# Fitting a minibinder to 5-formyltetrahydrofolate cyclo-ligase

A methionine set between two glycines marks the site on our target, 5-formyltetrahydrofolate cyclo-ligase from Selenomonadales. Nearby lie an arginine-rich helix and loops bearing hydrophobic and acidic side chains. The binder is an 83-residue minibinder. Every structure is computed, and every outcome comes from comparing predictions, not from measurement.

Target sequence: MTQGALQEEKQRLRREMREKRRSLSAAEVASRSAQIASQFCCWPLYQDSGTVMFYLSMPDEVQTECMIQDALRRKKRVCVPLLGEKYGEMTAATITNLDDLVIGKLGLKMPDPGKTGIISPADIDVVVVPAVAFDRAGNRLGMGAGYYDRFLAQAQGCLSLGVTWACQLVDKIPAEEYDIRMQWLLTEEGFWSCSGEG

Starting binder: MDYFLAKALIKAFLAGEPGAEKKVRELIEEYRKNGGDPMFEESAATLEKILEKRSARKSKGKLTPEEEEALDRIDDFVRFRLY

Each round mutates the template, meaning the best design so far, and is judged against it.

## Round 1: R to D at position 81

Q: Binder R81, in helix 4, rests against target Y147. How would aspartate change the interaction?

A: It would greatly strengthen predicted binding, and this variant becomes the template. D81 hydrogen-bonds to the backbone of target M143, G144 and A145. Glycine-rich loops often cradle anions with their backbone NH groups, which probably explains the preference for a carboxylate.

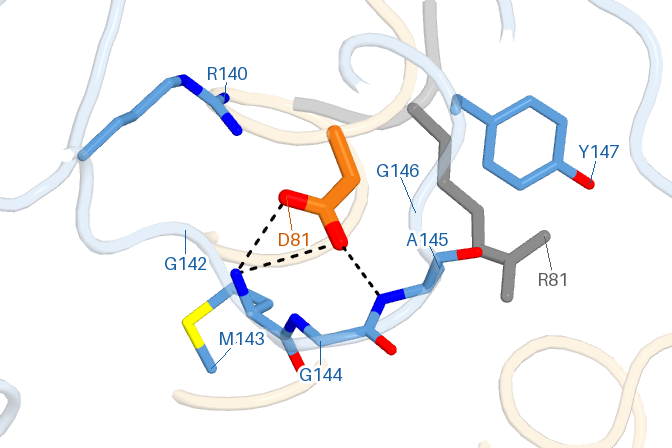
R to D at position 81 beside target R140 and G142 through Y147, with the old side chain gray, the new orange and the target blue. Here and below, any dashes link polar atoms that lie close in one sampled model; the text counts only contacts that most of the models share.

## Round 2: D to Y at position 72

Q: Binder D72, in helix 4, touches target R18 and forms a salt bridge with target R22. What does tyrosine do to affinity?

A: It lowers predicted affinity sharply, so the template stays. The variant cannot be placed reliably, but losing a negative charge beside two arginines is a plausible cause.

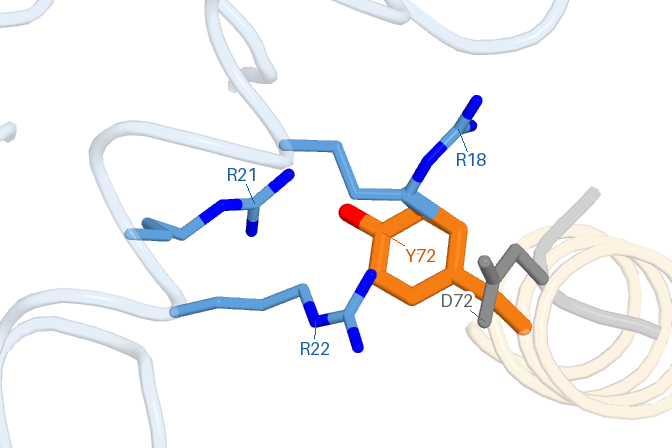
D to Y at position 72, with target R18, R21 and R22.

## Round 3: R to E at position 79

Q: Binder R79, in helix 4, lies near target R21, touches target M58 and E61, and pairs with target D60. Does binding get worse or better with glutamate?

A: Much worse, the prediction says, and R79 stays. No dependable arrangement emerges. Reversing the charge probably turns attraction to the target's acidic loop into repulsion.

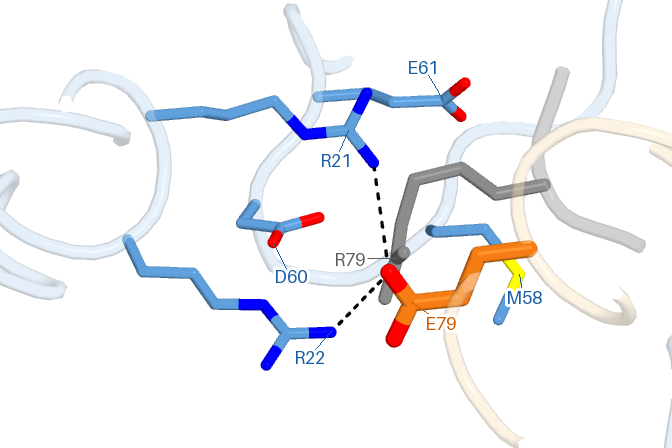
R to E at position 79, with target R21, M58, D60 and E61.

## Round 4: Y to W at position 3, L to F at position 27

Q: Binder Y3, in a loop, touches target P59, while binder L27, in helix 2, touches target L106. Any binding penalty from tryptophan and phenylalanine, respectively?

A: Yes, a large predicted penalty, and neither is kept. The modelled complex is too uncertain to read. The bigger side chains may crowd the interface, but neither can be singled out.

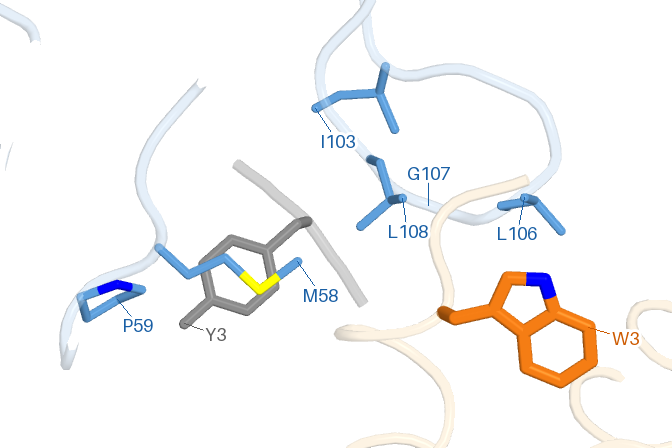
Y to W at position 3, overlaid on the template's pose, with target M58, P59 and L106.

## Round 5: L to A at position 5, R to N at position 79

Q: Binder loop residue L5 and binder R79 both touch target M58, and R79 also bridges to target D60. Are alanine at 5 and asparagine at 79 bad news for binding?

A: Yes, predicted binding suffers badly, and the template stands. With no trustworthy placement, we can only suspect lost packing, the lost charge pair, or both.

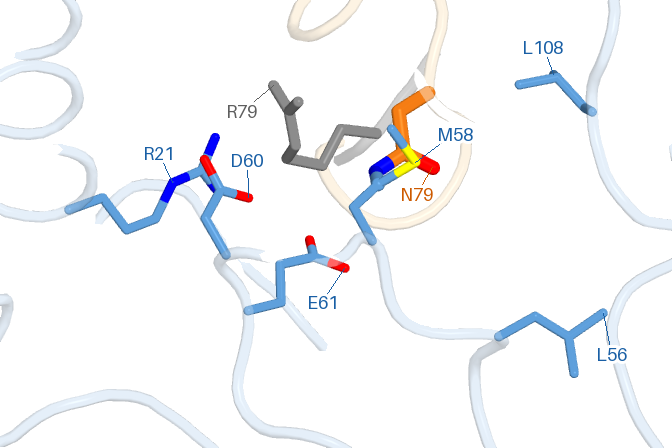
R to N at position 79, with target R21, M58, D60 and E61.

## Round 6: R to D at position 73

Q: Binder R73, in helix 4, leans on target M143. If we make it aspartate, do we lose affinity?

A: No, we gain predicted affinity, and the mutation joins the template. D73 still touches target M143, and adds a hydrogen bond to target Q11 and a salt bridge to target R18. Binder E69 trades its own bridge to that arginine for a bond to the same glutamine. An acid likely suits this positive helix better.

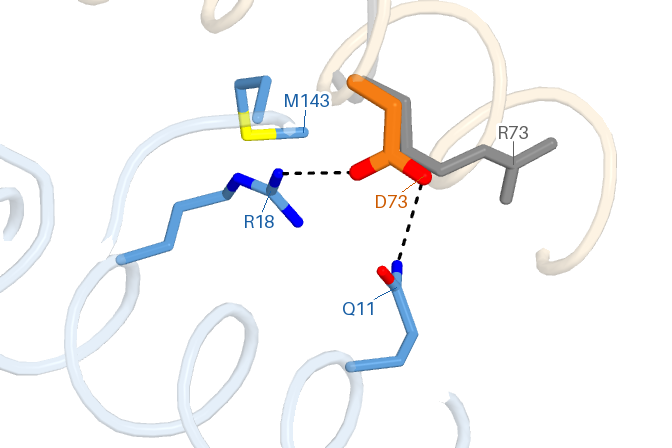
R to D at position 73, with target Q11, R18 and M143.

## Round 7: D to L at position 72

Q: Binder D72 still touches target R18 and pairs with target R22. How would leucine change the interaction?

A: It would greatly weaken modelled binding, so D72 stays. Leucine keeps the contact with target R18 but loses the salt bridge. Together with the tyrosine result, this suggests that the charge matters more than the packing.

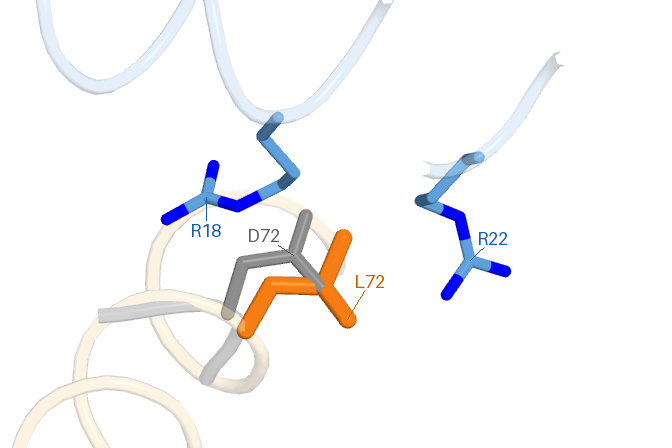
D to L at position 72, with target R18 and R22.

## Round 8: Y to I at position 83

Q: Y83, the binder's last residue, touches target L56, M58, L108 and K109, hydrogen-bonding to the backbone at L56 and K109. What does isoleucine do to affinity?

A: It leaves predicted affinity about unchanged and is not adopted. I83 loses target K109 but keeps target M58, L108 and the backbone-to-backbone bond with L56. The aromatic ring appears dispensable.

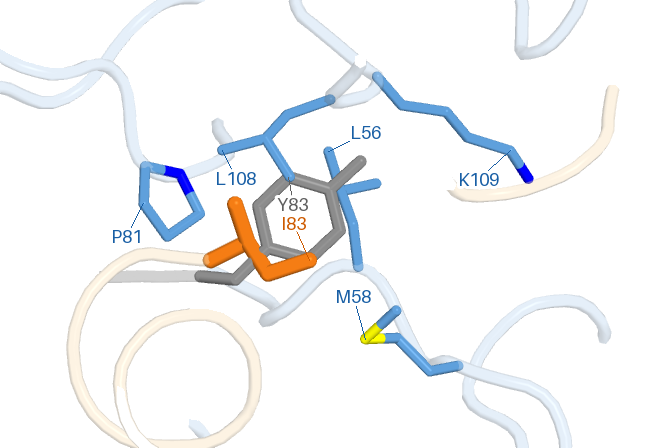
Y to I at position 83, with target L56, M58, L108 and K109.

## Round 9: Y to D at position 3, R to N at position 79

Q: Binder Y3 now lies against target M58, P59, L108 and K109, while binder R79 pairs with target D60. Does binding get worse or better with aspartate at 3 and asparagine at 79?

A: Far worse, by prediction, and the template holds. D3 makes no lasting target contact. N79 hydrogen-bonds to target E61 but gives up the salt bridge. Either loss could explain the drop.

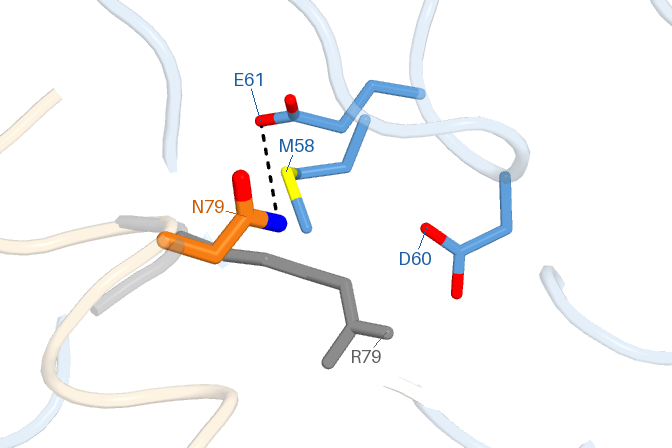
R to N at position 79, with target M58, D60 and E61.

## Round 10: L to M at position 5

Q: Binder L5 sits against target M58. Any binding penalty from methionine?

A: Essentially none is predicted, and no bonus either, so L5 stays. M5 meets the same target residue, suggesting that either hydrophobic side chain serves.

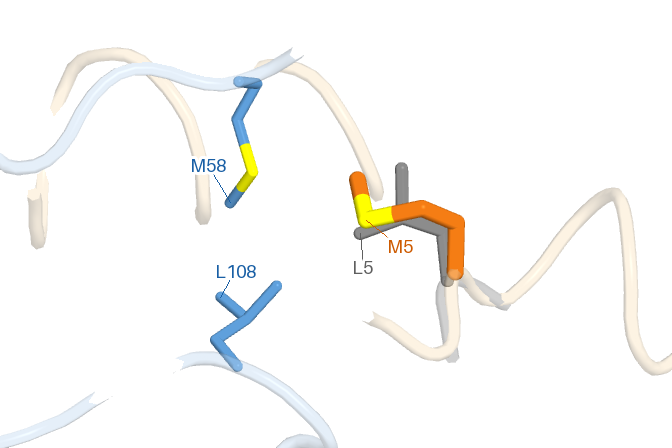
L to M at position 5, with target M58 and L108.

## Round 11: N to M at position 34, Y to Q at position 83

Q: Binder N34, in helix 2, has no consistent target partner, while binder Y83 touches target L56, M58, L108 and K109. Are methionine at 34 and glutamine at 83 bad news for binding?

A: No, good news: predicted binding rises, and both enter the template. M34 only grazes target L83. Q83 keeps the hydrogen bonds to the target backbone at L56 and K109, and binder L82 gains contact with target L108. These small shifts do not clearly explain the gain, and neither mutation can claim it alone.

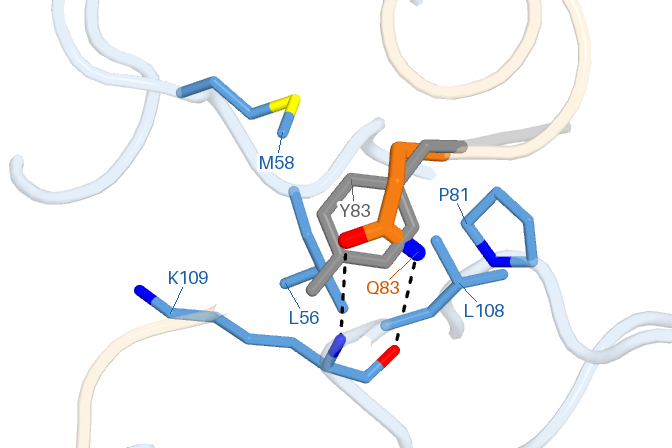
Y to Q at position 83, with target L56, M58, L108 and K109.

## Round 12: M to Q at position 39, F to Y at position 80

Q: Binder M39, in helix 3, touches target M143 and A145. Binder F80, in helix 4, nestles among target R21, E61, P130, A131 and V132. If we make them glutamine and tyrosine, do we lose affinity?

A: Yes, predicted affinity falls, and both are dropped. Q39 hydrogen-bonds to the backbone of target M143, and Y80 to target R21, but binder D37 loses its hold on target Y147. The new bonds may not repay the cost of burying polar groups, though each mutation's share is unknown.

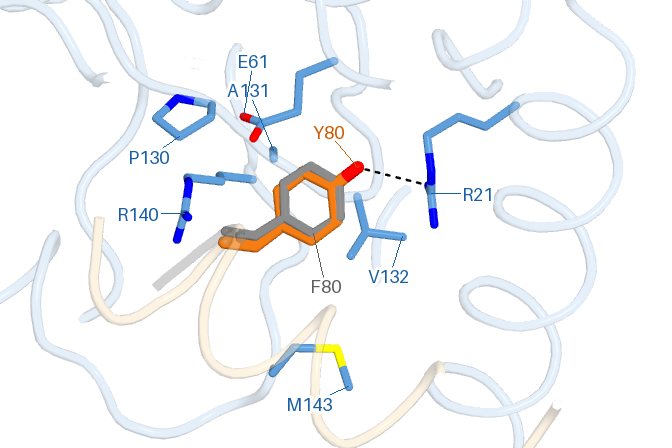
F to Y at position 80, with target R21, P130, A131 and V132.

## Round 13: R to L at position 79

Q: Binder R79 touches target M58 and E61 and bridges to target D60. How would leucine change the interaction?

A: It would weaken predicted binding, so R79 stays. Of those partners, L79 keeps only M58. Hydrophobic contact apparently cannot replace the charge pair, which every substitution at this position removes.

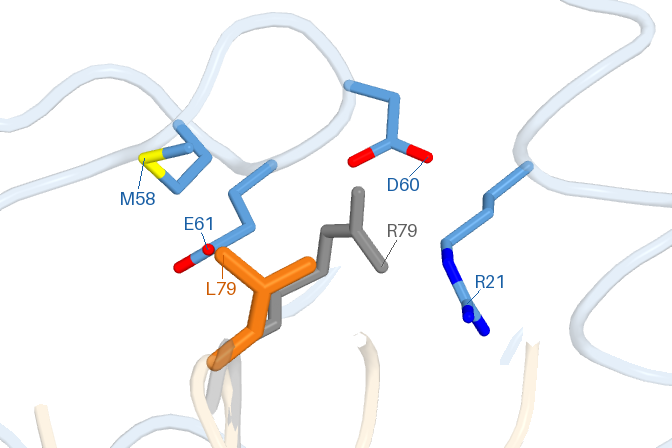
R to L at position 79, with target R21, M58, D60 and E61.

## Round 14: Y to K at position 3, D to L at position 81

Q: Binder Y3 touches target M58 and P59. Binder D81 bonds to the target backbone from M143 to A145 and now also pairs with target R140. What do lysine at 3 and leucine at 81 do to affinity?

A: They lower computed affinity steeply, and neither is kept. The binder shifts, K3 finds no stable partner, and L81 rests on target Y147. Losing the carboxylate's bonds probably hurts, though the lost tyrosine may contribute.

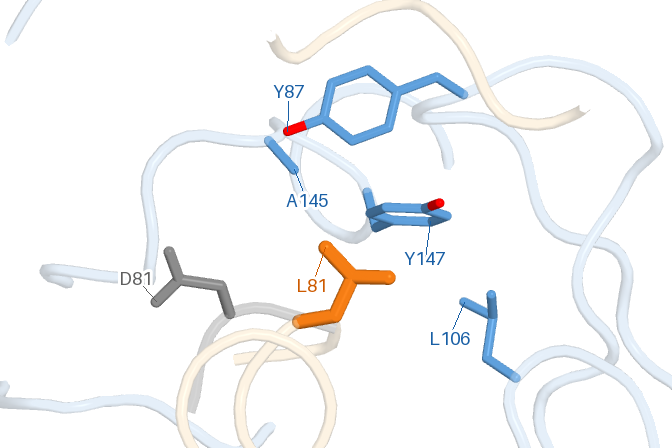
D to L at position 81, with the old binder overlaid on the new pose near target Y87, L106, A145 and Y147.

## Round 15: Q to R at position 83

Q: Binder Q83 touches target L108 and bonds to the target backbone at L56 and K109. Does binding get worse or better with arginine?

A: Most likely neither, by prediction, so Q83 stays. R83 gains a salt bridge to target E61 and contacts with target Y55 and Y148, but loses the bond to target K109. With some packing also lost elsewhere, the changes may cancel.

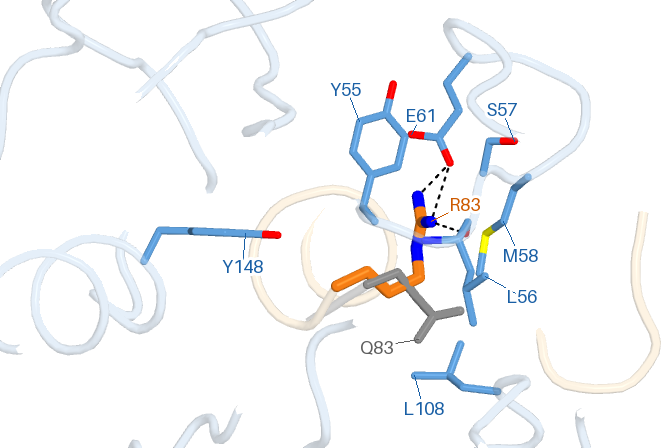
Q to R at position 83, with target Y55, L56, E61 and Y148.

## The resulting design

The best design is the round 11 template, predicted to bind far better than the start, with a confidently modelled interface. It carries N to M at position 34, R to D at positions 73 and 81, and Y to Q at position 83.

Final binder: MDYFLAKALIKAFLAGEPGAEKKVRELIEEYRKMGGDPMFEESAATLEKILEKRSARKSKGKLTPEEEEALDDIDDFVRFDLQ

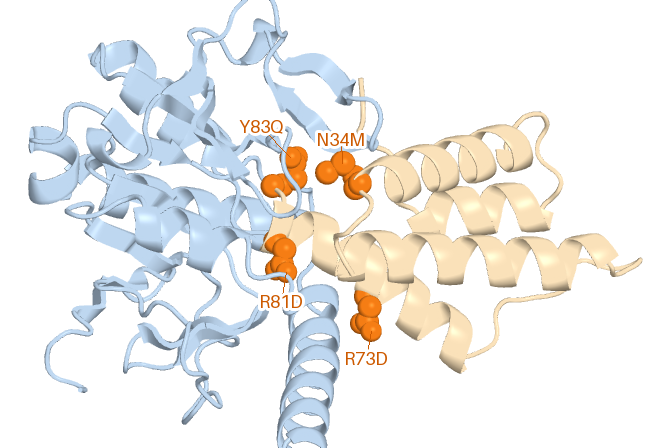
The whole final complex, target pale blue and binder pale orange, with side chains that differ from the start as orange spheres.

## What this target wants from a binder

The predictions favor a helix 4 whose charges match their local surroundings. Aspartate at binder position 81 suits the target's glycine-rich loop, and aspartates at 72 and 73 suit target R22 and R18. Position 79 favors arginine, facing target D60.

Around these charges, the predictions favor keeping binder Y3, L27, M39 and F80 for packing, although each is mutated only alongside another residue. Binder position 5 accepts leucine or methionine, and position 83 tolerates varied side chains. Binder M34 and Q83 are favored as a pair.

The changes to avoid are those that remove a matched charge or put arginine at binder positions 73 or 81. Extra bulk or an extra hydrogen bond is no guarantee of better predicted binding.